The surface that this antibody Fv covers on the lipoyl-binding domain-containing protein from Dellaglioa is built of short strands and their connecting loops. It combines acidic side chains, exposed backbone groups and small hydrophobic patches. All structures and binding effects described here come from computed models of the complex, not from measurement.

Target sequence: MKFNEISQLLDKIATMPFSHVEIKDGDIEIVVDQGQKNEEIVASTTEQSNVDEAIFVVKSPLVGLIHFDQSGAVGTQIIKKQVIAQIESMKLYNDIQSPVTGTVLEQLVDDGELVEFDQELFKIRIDG

Starting binder: VH: QVQLVQSGAEVKKPGASVKVSCKASGYDFNNSNIHWVRQAPGQGLEWIGKIIVIIIETHFNQKFEDRATLTVDRSTSTVYMELSSLRSEDTAVYYCAKSKAQRLLYWGQGTTVTVSS VL: DIQMTQSPSSLSASVGDRVTITCRTSGNIGLNFAWYQQKPGKAPKLLIYNAYSLQDAVPSRFSGSGSGTDYTLTISSLQPEDFATYYCQHNYQLPWTFGGGTKVEIK

This is the structural model for those sequences.
Amino acid sequence: MKFNEISQLLDKIATMPFSHVEIKDGDIEIVVDQGQKNEEIVASTTEQSNVDEAIFVVKSPLVGLIHFDQSGAVGTQIIKKQVIAQIESMKLYNDIQSPVTGTVLEQLVDDGELVEFDQELFKIRIDG
Amino acid sequence: QVQLVQSGAEVKKPGASVKVSCKASGYDFNNSNIHWVRQAPGQGLEWIGKIIVIIIETHFNQKFEDRATLTVDRSTSTVYMELSSLRSEDTAVYYCAKSKAQRLLYWGQGTTVTVSS
Amino acid sequence: DIQMTQSPSSLSASVGDRVTITCRTSGNIGLNFAWYQQKPGKAPKLLIYNAYSLQDAVPSRFSGSGSGTDYTLTISSLQPEDFATYYCQHNYQLPWTFGGGTKVEIK
């Protein structure tokens, strides 16, 4: 796969409604995390019948060691795109941004825990 | 089943050191945080510090930072807490505890350390 | 460091009574707050985490409330097995600290 084909693919992914995309082509693996794209997953960890509260579950986009800071602490008011944690993978730090404005209700893992792909990390109450 | 089993009671003189073990079982030991908490007779609970086992990173209450050491033996799934320069005020029950989601959920049975002349 | 002030230090109550224990913090810790029960000669046992959430296998007569700097543990109908000392604890920042404890005695 040539560089210009990769660039066109990334441009296409940017227009798509997915928050996490993985592509393999032989020995090449492309992982794209579009923190604002489409993905507020409200239903699986909330009672959608409860109109008083909407909860977004933030999941890990990769395997790695999670690092928290105070901006991700339980009870913290956070804004969309705010960094609430980092995942360290292969000595590289990958920011976890909140996809919503709201309040952190739960941290589901420990600081320094090895987390898996798609592991639940936070529950965030969405502010109106 | 997560279990934490601690070493037995110790009697020490002032100025000595004590090393308490905490053997873990029933989970992936390397992916865990182990905390140490003590309780002096008739007193409340006092957090000493923690170790993030996978990277062997330690954090201490400033009160103990100069005297406490946390180490790991991965082959035996055991964490050790060593407290040096003991004083009579260090007489306490010492607990290890495994956190889960930043909660002290699993506790060892406690180790009584008595410091007396 | 964040100080945890528990009250009362002790209380006596009858089986069936509603018991309330309070904990005040020296700084805002949001929901980074827990309650533990400790019986004589035993390790502490987690009851409530994130200020409100009941730990598995803990009876529903236990409940937690509060946020910010003021927190409450309530036992809606005291049982004989609830004779214990209760500790509040924050996990907002290091070092983690505990309250001084509340001893609950059954009349």
């Amino acid at each position: 796969m040539k560089f210009n084909e990769i660039s066109q693919l990334l441009d296409k992914i940017a227009t798509m409604p997915f928050s996490h995309v993985e592509i393999k082509d032989g020995d090449i693996e492309i992982v794209v995390d579009q923190g604002q794209k489409n993905e507020e997953i409200v239903a699986s960890t909330t009672e959608q019948s409860n109109v008083d509260e909407a909860i977004f579950v933030v999941k890990s986009p990769l395997v790695g060691l999670i690092h928290f800071d105070q901006s991700g602490a339980v009870g913290t008011q956070i804004i969309k795109k705010q960094v609430i944690a980092q995942i360290e993978s292969m000595k590289l730090y990958n920011d976890i941004q909140s996809p919503v404005t709201g309040t952190v209700l739960e941290q589901l893992v420990d600081d320094g825990e090895l987390v898996e792909f798609d592991q639940e990390l936070f529950k965030i109450r969405i502010d109106g | 089943q997560v279990q934490l089993v601690q070493s037995g009671a110790e009697v020490k003189k002032p100025g000595a050191s004590v090393k308490v073990s905490c053997k873990a079982s029933g989970y992936d030991f390397n992916n865990s945080n182990i905390h140490w908490v003590r309780q002096a007779p008739g007193q409340g609970l006092e957090w000493i510090g923690k170790i993030i086992v996978i990277i062997i990173e330690t954090h201490f209450n400033q009160k103990f930072e100069d005297r406490a050491t946390l180490t790991v033996d991965r082959s035996t799934s055991t964490v050790y807490m060593e407290l040096s320069s003991l004083r009579s005020e260090d007489t306490a029950v010492y607990y290890c505890a495994k956190s889960k989601a930043q909660r002290l959920l699993y506790w060892g049975q406690g180790t009584t350390v008595t410091v007396s002349s | 460091d964040i100080q945890m002030t528990q009250s009362p230090s002790s209380l006596s109550a009858s089986v069936g009574d509603r018991v309330t224990i309070t904990c005040r913090t020296s700084g805002n810790i949001g929901l980074n707050f827990a309650w533990y029960q400790q019986k004589p000669g035993k390790a502490p046992k987690l009851l409530i985490y994130n200020a409100y959430s009941l730990q598995d296998a803990v009876p529903s007569r236990f409940s937690g409330s509060g946020s910010g700097t003021d927190y409450t543990l309530t036992i809606s109908s005291l049982q004989p097995e609830d004779f214990a000392t209760y500790y509040c604890q924050h996990n907002y920042q290091l070092p983690w600290t505990f309250g001084g404890g509340t001893k609950v005695e059954i009349k």

Numbering runs sequentially along each chain. Binder residues are marked heavy or light, and the others belong to the target. Each variant is compared with the parent sequence, the best design so far, and succeeds it only if predicted to bind better.

## Variant 1: heavy 31

The binder is altered by heavy Asn31Phe, and its predicted grip on the target is greatly loosened. In CDR-H1, the asparagine rests against Leu114 and hydrogen-bonds to its backbone. A phenyl ring cannot make that bond, which may be why no reliable binding mode emerges.

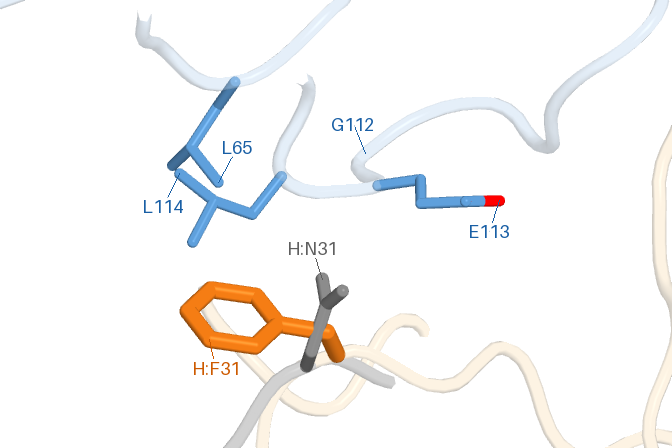
Heavy Asn31Phe, with the old side chain gray, the new one orange, and target Leu65, Gly112, Glu113 and Leu114 blue. Here and below, any dashes link polar atoms that lie close in one sampled model; a bond that most other predictions lack is treated as absent in the text.

## Variant 2: heavy 99

Per the model, heavy Ser99Leu probably impairs recognition of the target. This CDR-H3 serine hydrogen-bonds to Asp110, whereas the variant cannot be placed with confidence. Leucine would offer only hydrocarbon to a carboxylate, plausibly a poor exchange for a hydroxyl.

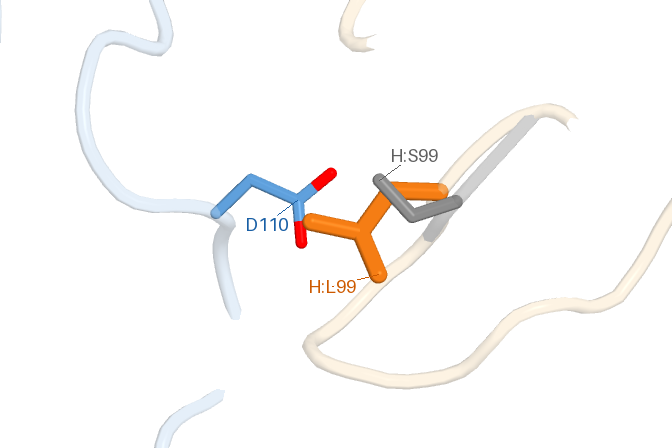
Heavy Ser99Leu near target Asp110, with the variant superimposed on the parent's pose.

## Variant 3: light 30 and 92

The variant with light Gly30Ala and Tyr92Leu should bind about as well as the parent sequence. The alanine only grazes Val74 and Gly75, and the leucine gives up the tyrosine's hydrogen bonds to Gln70 and its packing against Gln70 and Ala73. The binder shifts and heavy Asn33 meets Asp110, perhaps compensating. Neither replacement is kept.

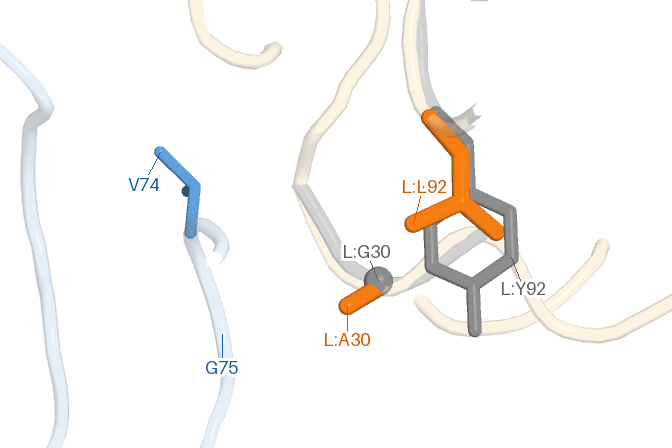
Light Tyr92Leu and Gly30Ala with target Val74 and Gly75, the old binder superimposed on the new pose.

## Variant 4: heavy 99 and 100

Heavy Ser99Thr and Lys100His are introduced together, and the modelled grip tightens. Threonine preserves the hydrogen bond to Asp110 while adding a methyl group; histidine, like lysine, only brushes that aspartate. Heavy Gln102 gains a hydrogen bond to the Asp111 backbone, while the backbone of light Tyr92 loses one to Gln70. The credit cannot be divided, and both replacements are carried forward.

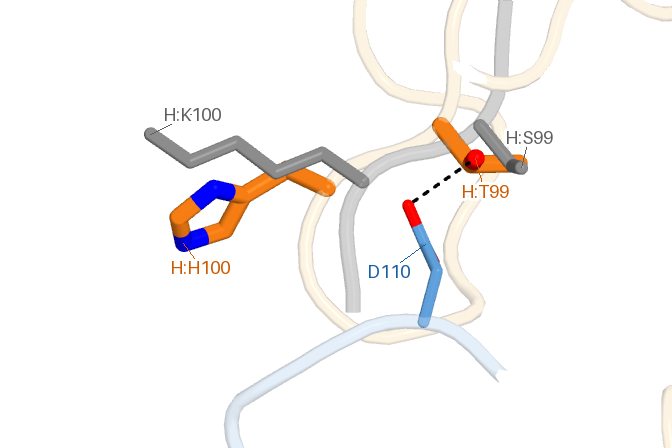
Heavy Ser99Thr and Lys100His beside target Asp110.

## Variant 5: heavy 34

According to the model, heavy Ile34Val probably enhances recognition. Neither side chain touches the target consistently, so contacts do not explain the gain. The smaller residue may adjust how CDR-H1 is supported. Valine joins the parent sequence.

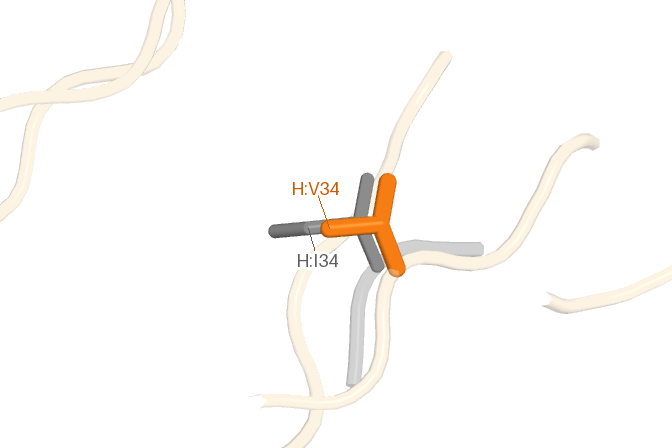
Heavy Ile34Val, with no target residue close enough to be drawn.

## Variant 6: heavy 31 and light 30

The variant combining heavy Asn31Thr and light Gly30Leu is expected to bind far less tightly than the parent sequence. No dependable arrangement of the complex is found. The glycine had only a glancing contact with Val74, but the asparagine bonded to the Leu114 backbone, which the shorter threonine may not reach. The pair does not isolate either effect.

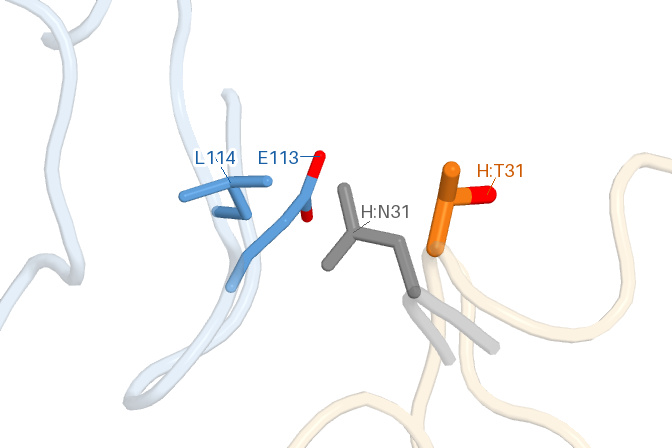
Heavy Asn31Thr beside target Glu113 and Leu114.

## Variant 7: heavy 101

The binder receives heavy Ala101Leu, and its computed hold weakens sharply. Alanine lies against Leu108 while its backbone hydrogen-bonds to Asp110. With leucine the placement becomes uncertain, suggesting too little room for a larger side chain where the backbone approaches so closely.

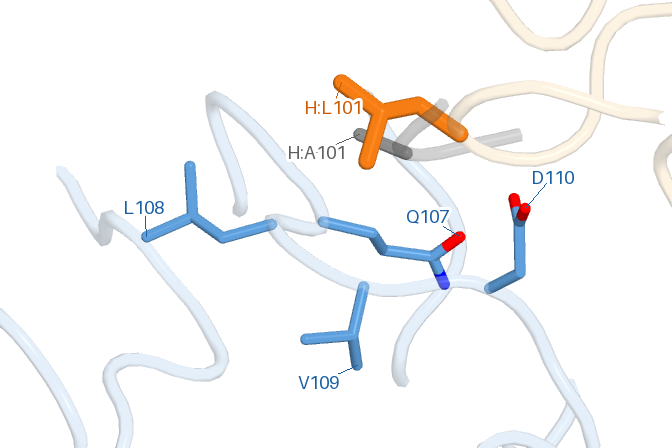
Heavy Ala101Leu with target Gln107, Leu108, Val109 and Asp110.

## Variant 8: heavy 31

Per the model, heavy Asn31Arg probably impairs recognition. Arginine retains the hydrogen bond to the Leu114 backbone and adds a salt bridge to Glu116 and a hydrogen bond to Gln119, while heavy Ile55 settles against Leu65. However, the asparagine's packing on Leu114 is lost. The new polar contacts may not repay that loss and the cost of ordering a long side chain.

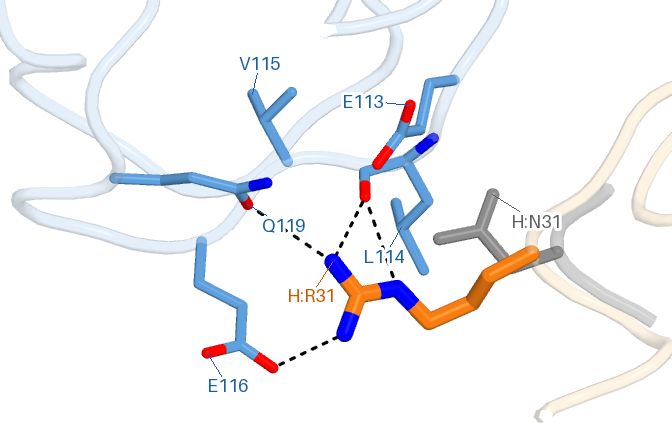
Heavy Asn31Arg with target Leu114, Glu116, Gln119 and their neighbors.

## Variant 9: heavy 99 and light 50

The variant with heavy Thr99Tyr and light Asn50Ser is predicted to bind much less tightly than the parent sequence. The threonine bonded to Asp110 and the asparagine lay against Val74; now no credible docking remains. Crowding by tyrosine would fit the earlier leucine result at heavy 99, although the serine may contribute.

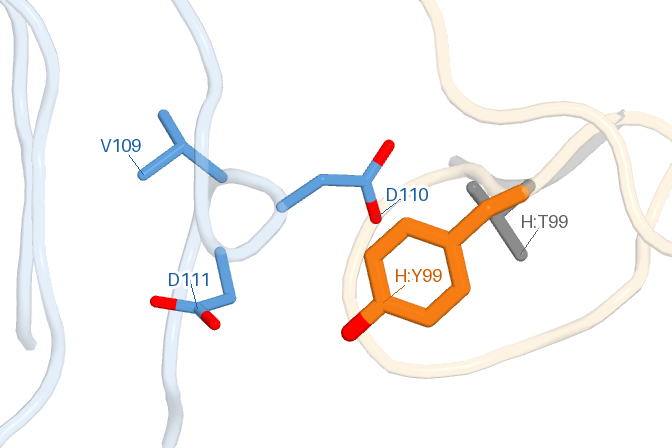
Heavy Thr99Tyr with target Val109, Asp110 and Asp111, the variant superimposed on the parent's pose.

## Variant 10: heavy 31

The binder is altered by heavy Asn31Glu, which greatly loosens its predicted grip. The model no longer settles on a binding mode. Glutamate lacks the amide's ability to donate a hydrogen bond to the Leu114 backbone, and nearby Glu113 may repel it.

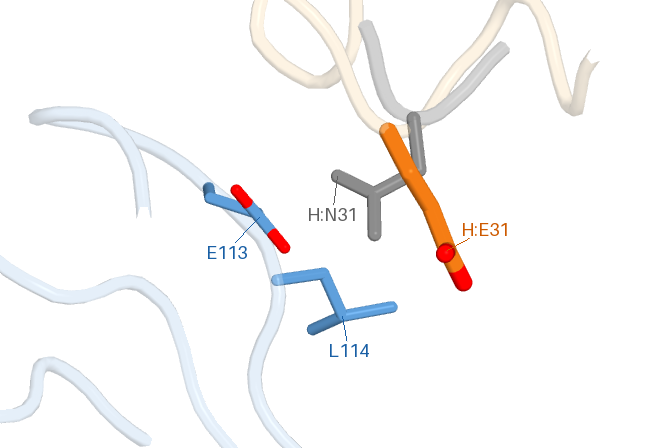
Heavy Asn31Glu beside target Glu113 and Leu114.

## Variant 11: light 31 and 32

In the model, light Leu31Ile with Asn32Leu probably impairs recognition severely. Both new CDR-L1 side chains touch Val74, but both positions lose their hydrogen bonds to its backbone, and light 31 leaves Gly75. Contacts also change elsewhere: heavy Gln102 gains Gln107 but loses Phe68 and Asp111. Hydrophobic contact alone apparently does not preserve the fit, though either replacement could be responsible.

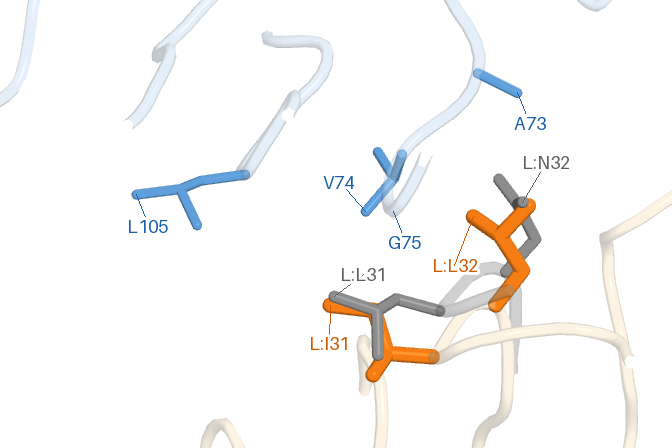
Light Leu31Ile and Asn32Leu with target Ala73, Val74, Gly75 and Leu105.

## Variant 12: heavy 33

The heavy Asn33His variant is expected to bind far less tightly than the parent sequence. Histidine keeps the hydrogen bond to the Asp111 backbone and adds packing against Asp110 and Glu113. Yet heavy Ile52 leaves Gly112, light Tyr92 leaves Ala73, and the heavy Ala101 backbone loses its bond to Asp110. The ring may be accommodated at its neighbors' expense.

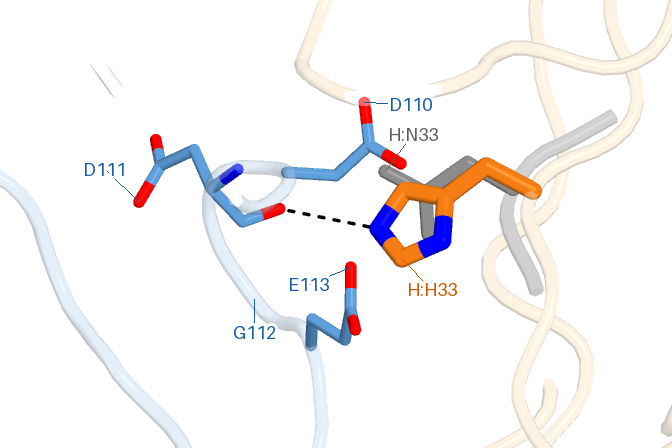
Heavy Asn33His with target Asp110, Asp111, Gly112 and Glu113.

## Variant 13: heavy 55 and light 30

Heavy Ile55Thr and light Gly30Leu are made together, and the predicted grip tightens. Threonine, like isoleucine, only skims Leu65, but heavy Ile54 now packs there. The new leucine reaches Gly75, while light Leu31 releases Val74 and Gly75. Both replacements are kept, with their separate effects unknown. Since light Leu30 is tolerated here, heavy Asn31Thr is the likelier cause of the loss in variant 6.

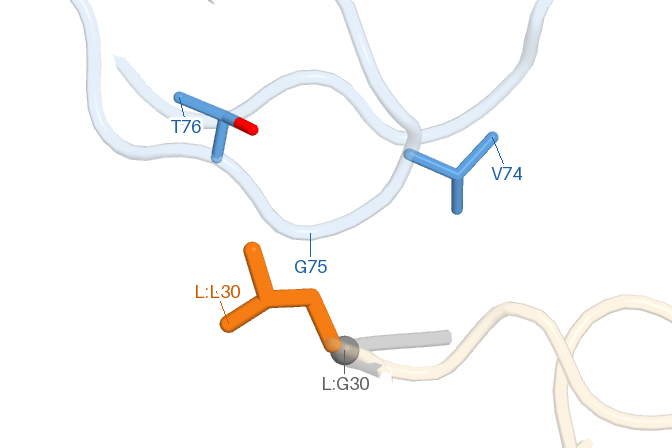
Light Gly30Leu with target Val74, Gly75 and Thr76.

## Variant 14: heavy 102 and light 30

Per the model, heavy Gln102Val with light Leu30Gln probably does severe harm to recognition. Valine still touches Asp110 but loses the Phe68 packing and the hydrogen bonds to Gln107 and Asp110. The heavy Ala101 bond to Asp110 also disappears. Light Gln30 stays on Gly75 and adds a hydrogen bond to Thr76, so the short, nonpolar valine is the more plausible cause.

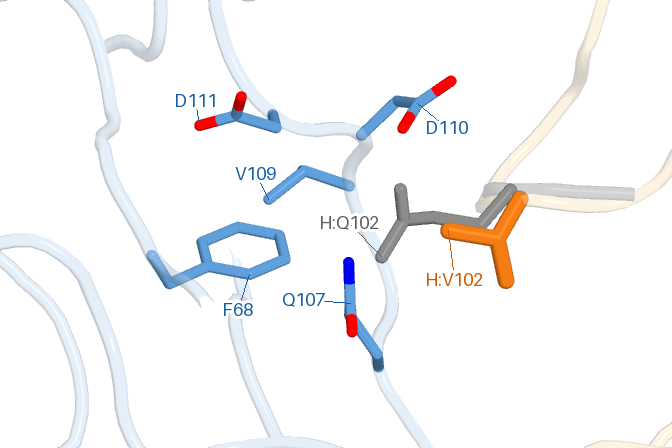
Heavy Gln102Val with target Phe68, Gln107, Val109, Asp110 and Asp111.

## Variant 15: heavy 102 and light 50

The variant with heavy Gln102His and light Asn50Tyr is predicted to bind far less tightly than the parent sequence. Histidine keeps the glutamine's partners and adds a bond to the Val109 backbone. Tyrosine stays on Val74 and reaches Glu106 and the Gln107 backbone. These gains do not explain the result, but heavy Ala101 again loses its bond to Asp110, hinting that one or both rings displace CDR-H3.

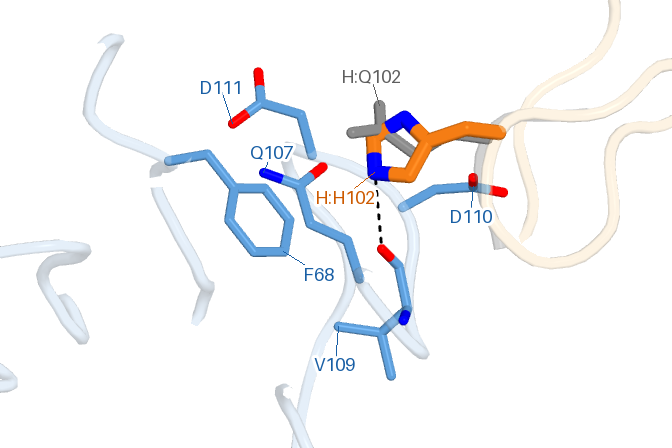
Heavy Gln102His with target Phe68, Gln107, Val109, Asp110 and Asp111.

## Variant 16: light 32

The binder is altered by light Asn32Gly, and its computed grip tightens. Glycine gives up the asparagine's hydrogen bond to the Val74 backbone, but light Leu31 regains its own backbone bond there. Light Leu30 also reaches Thr76, and heavy Lys50 forms a salt bridge with Asp111. Removing the side chain may let the loop settle more favorably. The replacement is kept.

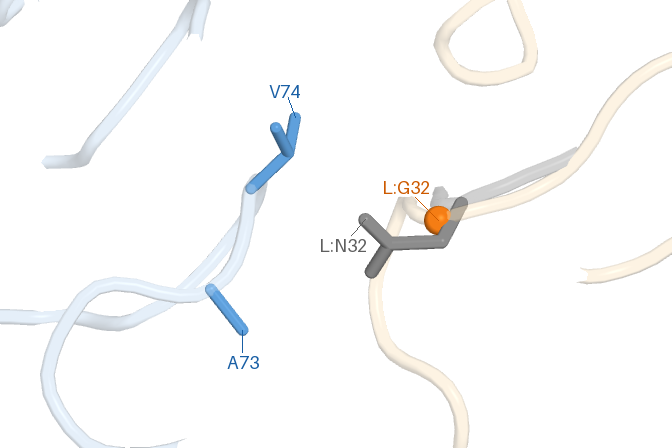
Light Asn32Gly beside target Ala73 and Val74.

## The resulting design

Variant 16 is the best design overall and is predicted to bind far better than the start, with a confidently modelled interface. It carries heavy Ile34Val, Ile55Thr, Ser99Thr and Lys100His, and light Gly30Leu and Asn32Gly.

Final binder: VH: QVQLVQSGAEVKKPGASVKVSCKASGYDFNNSNVHWVRQAPGQGLEWIGKIIVITIETHFNQKFEDRATLTVDRSTSTVYMELSSLRSEDTAVYYCAKTHAQRLLYWGQGTTVTVSS VL: DIQMTQSPSSLSASVGDRVTITCRTSGNILLGFAWYQQKPGKAPKLLIYNAYSLQDAVPSRFSGSGSGTDYTLTISSLQPEDFATYYCQHNYQLPWTFGGGTKVEIK

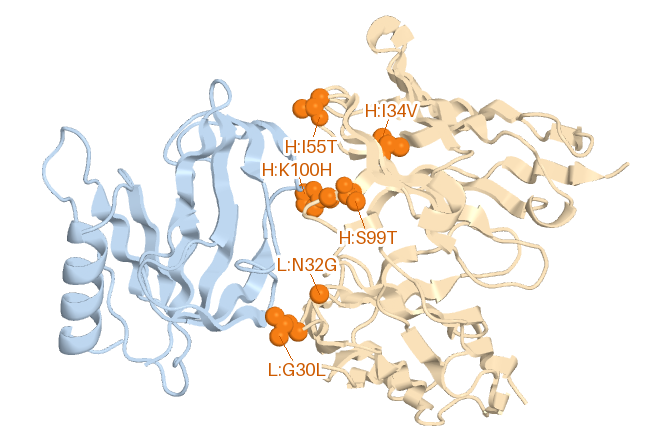
The whole final complex, with the target pale blue, the binder pale orange, and side chains that differ from the start as orange spheres.

The predictions favor a compact polar network around Asp110 and Asp111: a small hydroxyl side chain at heavy 99, alanine at heavy 101, glutamine at heavy 102 and asparagine at heavy 33, with heavy Lys50 supplying a countercharge. At Leu114, heavy Asn31 is preferred to every alternative tried. Heavy Ile52, Ile54 and Thr55 add packing across Gly112, Leu114 and Leu65.

Along Val74 to Thr76, the favored arrangement has leucines at light 30 and 31, glycine at light 32 and asparagine at light 50, while light Tyr92 appears more negotiable. The models argue against bulk at heavy 33, 99 and 101, and against an acidic or aromatic residue at heavy 31. They also disfavor new contacts that come at the cost of the backbone hydrogen bond from heavy Ala101 to Asp110.